User: The target is a bacterial OsmC family protein, with this sequence: MVGTFGGALEARQIDASGGKLVGEAVGEVELEGNVLVLRRIHVKMRLQGAEAQRETVERVHGFYADNCPLYRSLKPAIAITTEVALDV

The starting design is an 89-residue minibinder: GRTVKLSINLTFSDTAKSIVDKIEKVDKEMYDNFKKGASKVEYTLRIKYKNKEYDKAGALAAKELKKKGYYLLYLDFDLKNDSVLKYLQ

Folding the sequences together gives this model.
């Protein structure tokens, strides 16, 4: 997911390289009987950038996940949410 | 139910082995906390994006996690780290 977002940003001339884009993902695991089950994932991204980029960053964030193969495969079974913050 | 919070930090200097070692440590801590009566574990995985390059260390780590039977953490790691998907096909 983070890589898909970064690639989509760079296709639109927004530099995400060199650690400008970082991701934190929280996975919630619960015990169901004797089996550990991954229930929820929240992906929090932070981008070092400029205020002029905000509209494009928000627009890409609105669609990027549907271009991620694993997100599309897993979202029927796992609650996956995502957010981005632009650091100016 | 008791919620336990754990974290994993991955950097550009991590090797495939160091990634696997970090995830194995959290896997053990997760199981230990469930044995002590935790009802939920929240773990945070932090990864820096490395544009236009695939992280070979991450790809090798995901393959080893799957082979070693850390399936839950392999699946979560693979989903969160797109840069390794190419090596898993």
């Amino acid at each position: 997911m983070v890589g898909t977002f970064g690639g989509a940003l760079e296709a639109r001339q927004i530099d995400a390289s060199g650690g400008k884009l970082v991701g934190e993902a929280v996975g919630e695991v619960e015990l169901e009987g004797n089996v550990l089950v991954l229930r929820r994932i929240h992906v929090k991204m932070r981008l070092q950038g400029a205020e002029a980029q905000r509209e494009t960053v928000e627009r890409v964030h609105g669609f990027y996940a549907d271009n991620c193969p694993l997100y599309r495969s897993l979202k029927p079974a796992i609650a996956i949410t995502t957010e981005v913050a632009l650091d100016v | 139910g008791r919620t336990v919070k754990l974290s994993i930090n991955l950097t550009f200097s991590d090797t495939a082995k160091s990634i696997v070692d970090k995830i194995e440590k959290v896997d053990k801590e997760m199981y230990d906390n469930f044995k002590k009566g935790a009802s939920k574990v929240e773990y945070t995985l932090r990864i820096k994006y490395k544009n236009k390059e695939y992280d070979k260390a991450g790809a090798l780590a995901a393959k080893e996690l799957k082979k070693k039977g850390y399936y839950l953490l392999y699946l979560d790691f693979d989903l969160k780290n797109d840069s390794v998907l190419k090596y898993l096909q």

How does it sit on the target?

Model: It settles into no reliable position. Every structure and binding outcome here comes from prediction, and none from measurement.

User: What does swapping binder Asp76 to Phe do?

Model: Computed binding goes up sharply, and this mutant becomes the baseline. With Asp at this spot in helix 3, there is no defined interface. Phe rests against target Ala25 and Ile41, nonpolar strand residues that probably suit an aromatic ring much better than a charge.

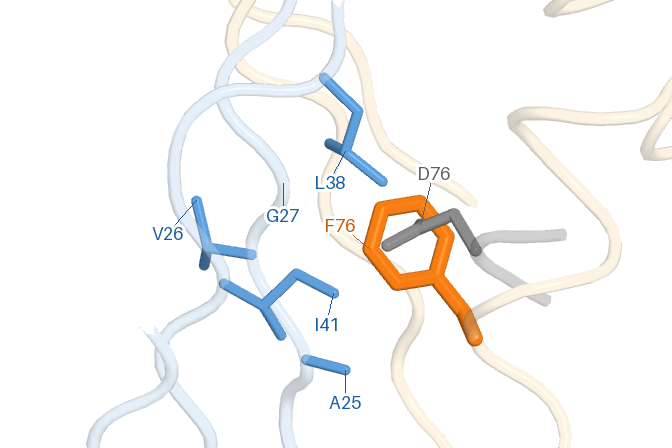
Binder Asp76 to Phe, with the old side chain in gray, the new in orange, and target Ala25, Leu38 and Ile41 in blue. The close-ups each come from a single predicted structure, whose polar contacts are dashed; the text goes by what most predictions agree on, which may be fewer bonds.

User: And Leu45 to Tyr, in the binder's strand 2?

Model: That ranks far worse than the baseline. Leu45 pairs backbone to backbone with target Ala25, but the mutant has no dependable placement. Tyr has the same backbone groups, so the likely trouble is fitting its larger ring beside the paired strands.

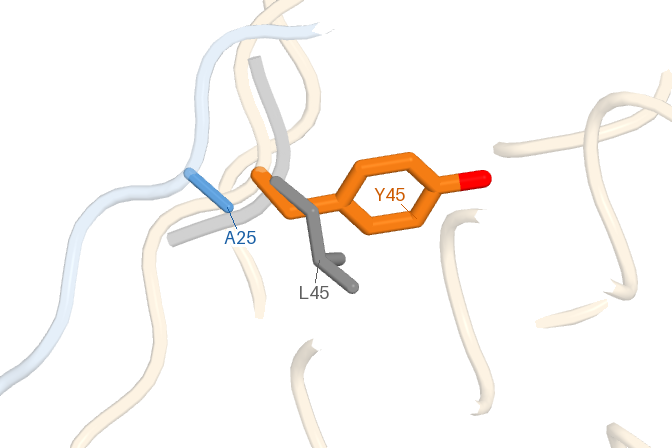
Binder Leu45 to Tyr, beside target Ala25.

User: What about its neighbour, Arg46 to Tyr?

Model: The swap is predicted to weaken binding greatly. Arg46 lies against target Glu24 and forms a salt bridge with it. Tyr cannot supply the positive charge, which may be why the binder's position becomes uncertain.

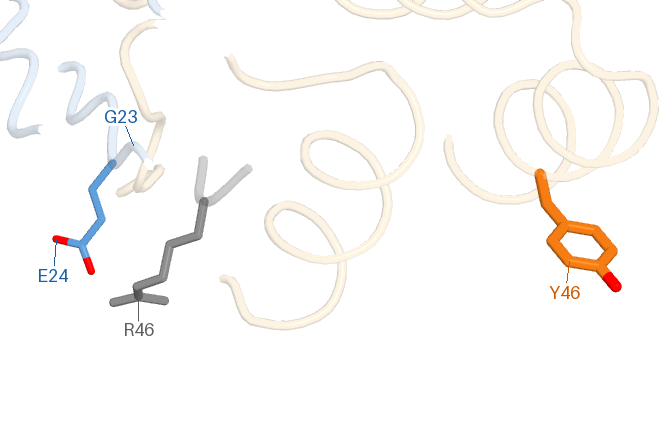
Binder Arg46 to Tyr, overlaid on the baseline pose near target Gly23 and Glu24.

User: Suppose the binder takes Ile47 to Leu and Asp78 to Leu together?

Model: Computed binding goes down steeply. In strand 2, Ile47 touches target Val2 and pairs with the backbone of target Gly23, while Asp78 in helix 3 only grazes target Met1 and Gly3. The mutant has no settled pose, and the loss cannot be assigned to either swap.

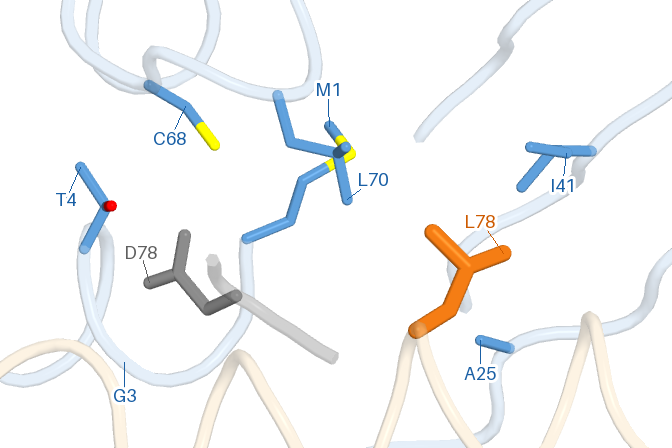
Binder Asp78 to Leu, overlaid on the baseline pose near target Met1, Gly3, Ile41 and Leu70.

User: How does binder Leu72 to Tyr fare?

Model: It is expected to be a much weaker binder. Leu72, in helix 3, lightly touches target Leu36 and Leu38, and with Tyr no clear complex emerges. A bulky ring with a polar tip may fit poorly beside these leucines.

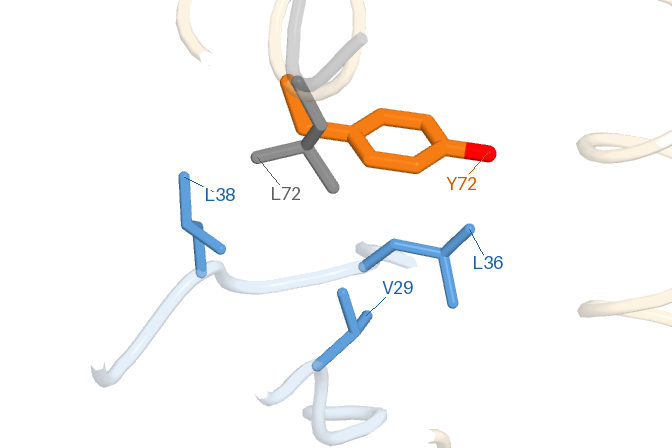
Binder Leu72 to Tyr, with target Val29, Leu36 and Leu38.

User: And Leu72 to Val, combined with Lys48 to Arg?

Model: This mutant also ranks far worse. Lys48, in the binder's strand 2, leans on target Val22, but neither that contact nor those of Leu72 can be traced in the unsettled mutant. Val shortens one side chain and Arg enlarges the other, and either could be responsible.

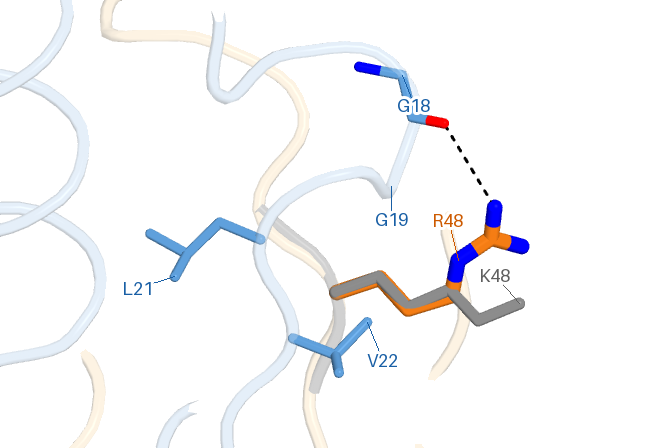
Binder Lys48 to Arg, near target Gly18, Gly19, Leu21 and Val22.

User: What happens with binder Asp55 to Tyr plus Asp78 to Leu?

Model: The pair is predicted to impair binding severely. Position 55, in helix 2, has no consistent target contact with either residue. Leu78 goes beyond Asp's faint contacts, making a backbone hydrogen bond to target Met1 and nestling against target Ile41, Leu70 and Ile80. That looks favorable, so the contacts do not explain the result.

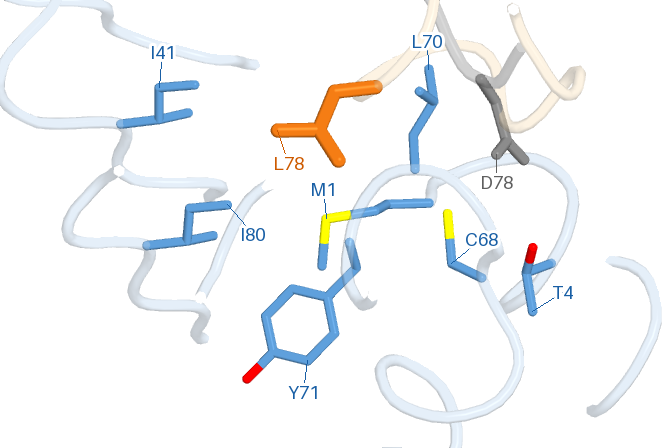
Binder Asp78 to Leu, among target Met1, Ile41, Leu70 and Ile80.

User: What about Phe34 to Leu, in the binder's helix 1?

Model: Computed binding drops a long way. Phe34 spreads across target Val29, Glu30, Leu31 and Leu36, whereas the Leu mutant cannot be placed with confidence. Leu is still hydrophobic, which suggests this patch needs the breadth of a ring.

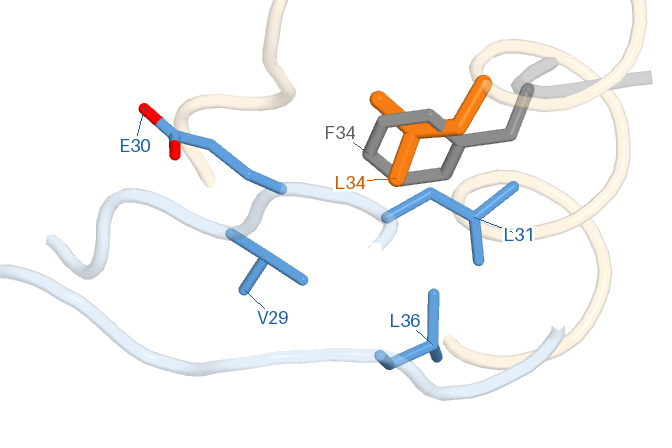
Binder Phe34 to Leu, facing target Val29, Glu30, Leu31 and Leu36.

User: And binder Val41 to Lys with Leu79 to Val?

Model: Together they are predicted to weaken binding greatly. Val41, in strand 2, pairs with the backbone of target Val29, and Leu79, in helix 3, brushes target Leu70. The mutant loses its defined position. Lys favors strands less than Val does, and Val has less reach than Leu, but their effects are not separated here.

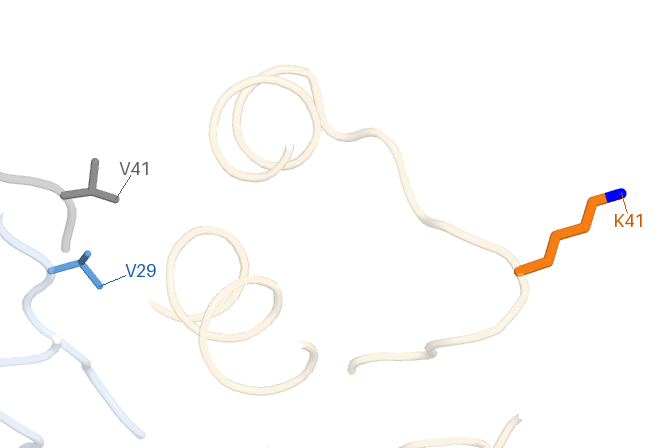
Binder Val41 to Lys, overlaid on the baseline pose beside target Val29.

User: How about Tyr49 to Gln, in the binder's strand 2?

Model: It ranks far worse. Tyr49 nestles among target Gly3, Gly6, Glu10, Ala16, Ser17 and Leu21, hydrogen bonds to Glu10, and pairs with the backbones of Gly19 and Leu21. With Gln, the pose is unresolved. The ring probably fills space left by the target's small residues, which a flexible amide cannot do as well.

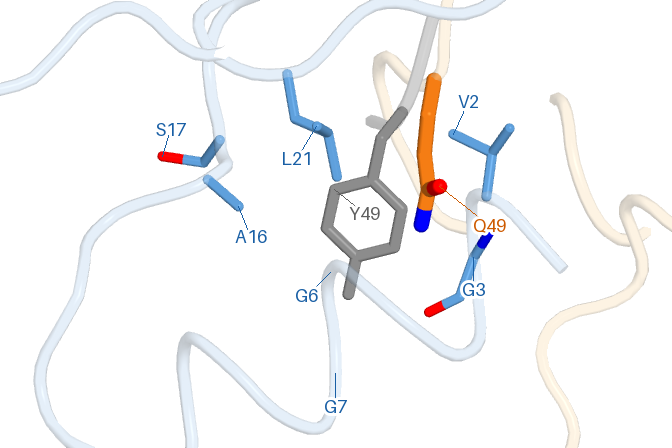
Binder Tyr49 to Gln, surrounded by target Gly3, Gly6, Ala16, Ser17 and Leu21.

User: What does binder Leu88 to Glu do?

Model: The mutant is expected to be a far weaker binder. Leu88 sits in a loop and only skims target Leu74, yet Glu leaves no trustworthy pose. A charge may be unwelcome there, though so slight a contact hardly explains the size of the loss.

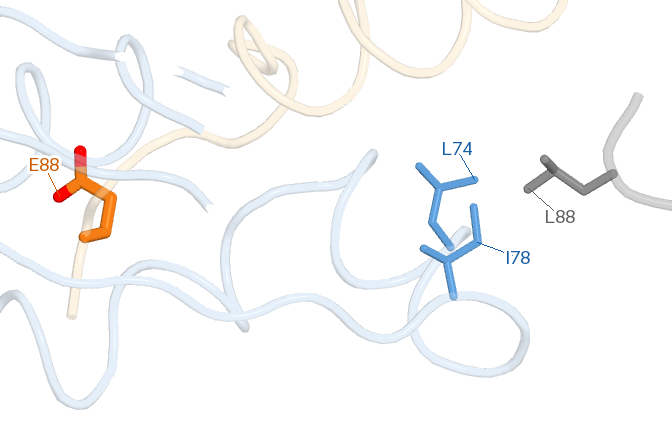
Binder Leu88 to Glu, overlaid on the baseline pose near target Leu74 and Ile78.

User: And Lys80 to Val, in the binder's helix 3?

Model: This is predicted to strengthen binding greatly, so Val80 joins Phe76 in the baseline. Lys has no lasting target contact, while Val touches target Ala25 and makes backbone hydrogen bonds with target Met1 and Val2. A compact nonpolar side chain plausibly lets this segment draw closer. Binder Leu79 also gains packing and a backbone bond with target Met1, and target Leu70 now meets binder Asp78 while losing binder Val84.

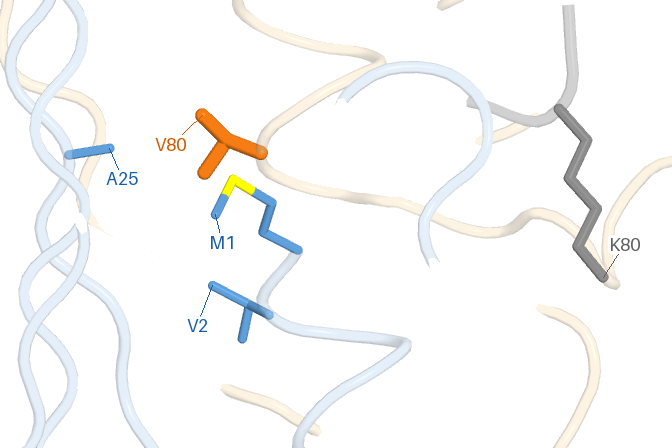
Binder Lys80 to Val, with the old binder overlaid on the new pose near target Met1, Val2 and Ala25.

User: What about binder Phe12 to Tyr?

Model: Computed binding goes down, so Phe stays. Both rings reach from a loop to lie against target Gly18. The added hydroxyl may be costly to bury, but the contacts show no clear cause.

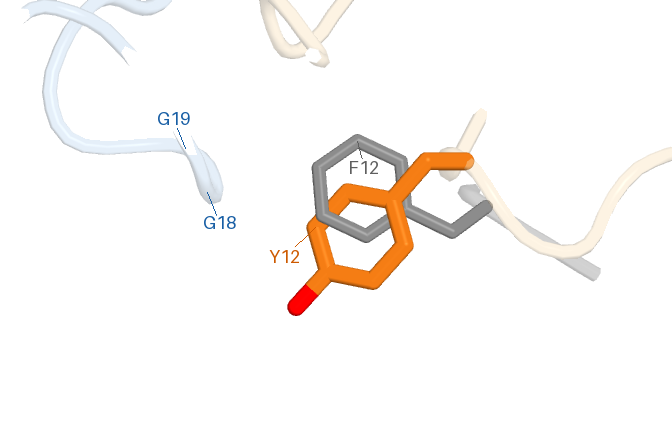
Binder Phe12 to Tyr, next to target Gly18 and Gly19.

User: Suppose binder Val41 to Lys comes with Asn51 to Arg?

Model: That ranks far worse than the baseline. Lys41 loses the backbone bond to target Val29 and scarcely reaches it. In the loop, Asn51's glancing contacts with target Glu10 and Ser17 give way to equally faint ones from Arg to Gly3, Gly6, Gly7 and Glu10. Binder Leu72, Leu75 and Asp82 gain contacts, but binder Phe12, Met30 and Lys40 come away from target Gly18, Val29 and Glu30. Both mutants carrying Lys41 fare badly, which casts suspicion on it without isolating it.

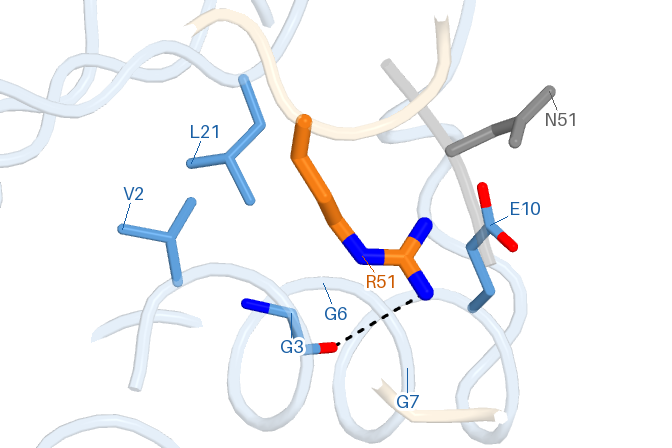
Binder Asn51 to Arg, with the old binder overlaid on the new pose near target Gly3, Gly6, Gly7 and Glu10.

User: How do binder Tyr43 to Ile and Asp78 to Ile fare together?

Model: They are predicted to improve binding, and both enter the baseline. In strand 2, Ile43 keeps the backbone bond to target Gly27 but gives up Tyr's packing against Gly27 and Val29. Ile78 meets target Leu70, as Asp does. Binder Ile47 gains contact with target Gly23, and binder Tyr49 with target Val2 and Gly18, while binder Lys52 loses target Glu10 and binder Leu79 loses target Ile41. Ile suits both a strand and a nonpolar neighbour, so either swap could account for the gain.

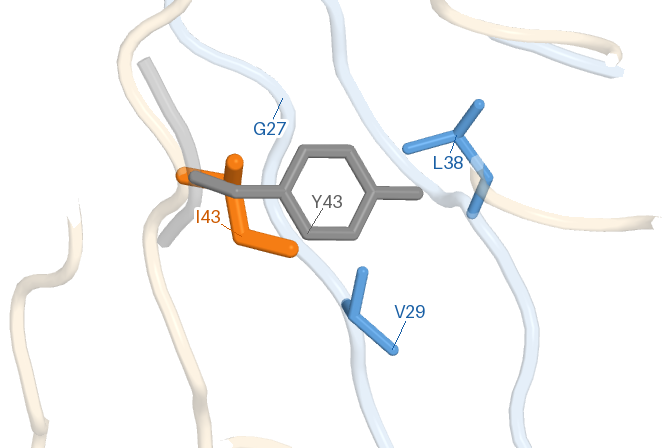
Binder Tyr43 to Ile, with target Gly27, Val29 and Leu38.

User: And Glu42 to Ile, in the binder's strand 2?

Model: Computed binding is about the same, and the baseline keeps Glu. Glu42 rests on target Val26 but lies near the like charge of target Glu28. Ile removes that charge and only grazes target Val26, Gly27 and Glu28. Binder Lys40 gains a salt bridge to target Glu30 as binder Thr44 loses target Val26, so better electrostatics may offset poorer packing.

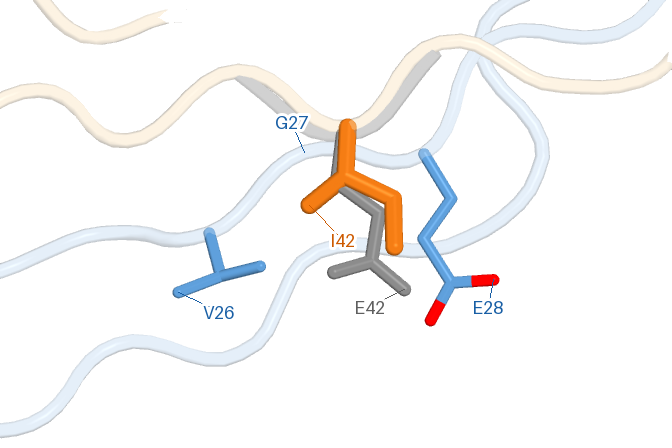
Binder Glu42 to Ile, opposite target Val26, Gly27 and Glu28.

User: What about binder Phe34 to Tyr?

Model: It ranks about level with the baseline and is not carried forward. Tyr covers target Val29, Glu30, Leu31 and Leu36 just as Phe does, adding hydrogen bonds to the backbones of Val29 and Glu30. Those bonds may merely repay the cost of taking the hydroxyl out of water.

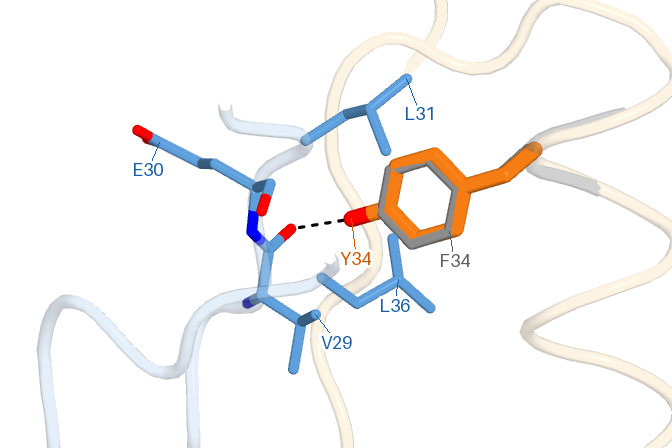
Binder Phe34 to Tyr, against target Val29, Glu30, Leu31 and Leu36.

User: Which design comes out best overall?

Model: The one carrying Tyr43 to Ile, Asp76 to Phe, Asp78 to Ile and Lys80 to Val. It ranks far better than the start and has a confidently predicted interface.

Its sequence is: GRTVKLSINLTFSDTAKSIVDKIEKVDKEMYDNFKKGASKVEITLRIKYKNKEYDKAGALAAKELKKKGYYLLYLFFILVNDSVLKYLQ

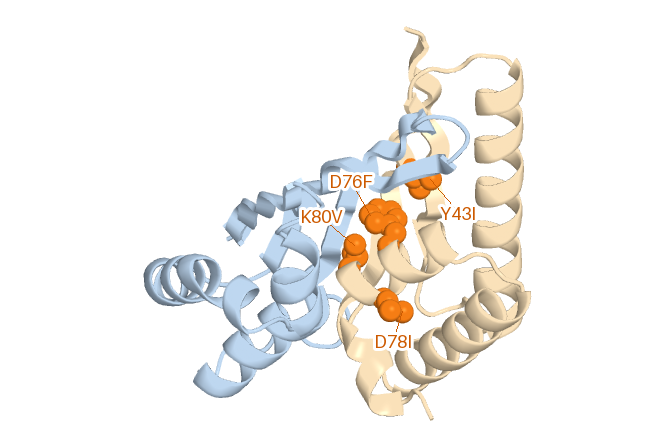
The whole final complex, with the target in pale blue, the binder in pale orange and the side chains that differ from the start as orange spheres.

User: So what does this target want from a binder?

Model: The predictions favor a binder strand, Val41 through Tyr49, paired along the target's strand from Val29 back to Leu21. Along it they prefer Leu to Tyr at 45, a positive Arg46 facing target Glu24, and Tyr49 tucked against the target's glycine-rich helix. Binder position 34 calls for an aromatic ring, either Phe or Tyr.

They also favor a nonpolar helix 3, above all Phe76 by target Ala25 and Ile41, and a compact Val80 by the target's N-terminus. Binder Ile43 and Ile78 are supported only as a pair.

On the binder, the predictions argue against Asp76, Lys80 and Glu88, Tyr at 12 or 72, and giving up the rings at 34 or 49. Lys41 and Leu78 are suspect too, though each appears only alongside other swaps, and Leu78 shows that extra contacts need not raise computed binding.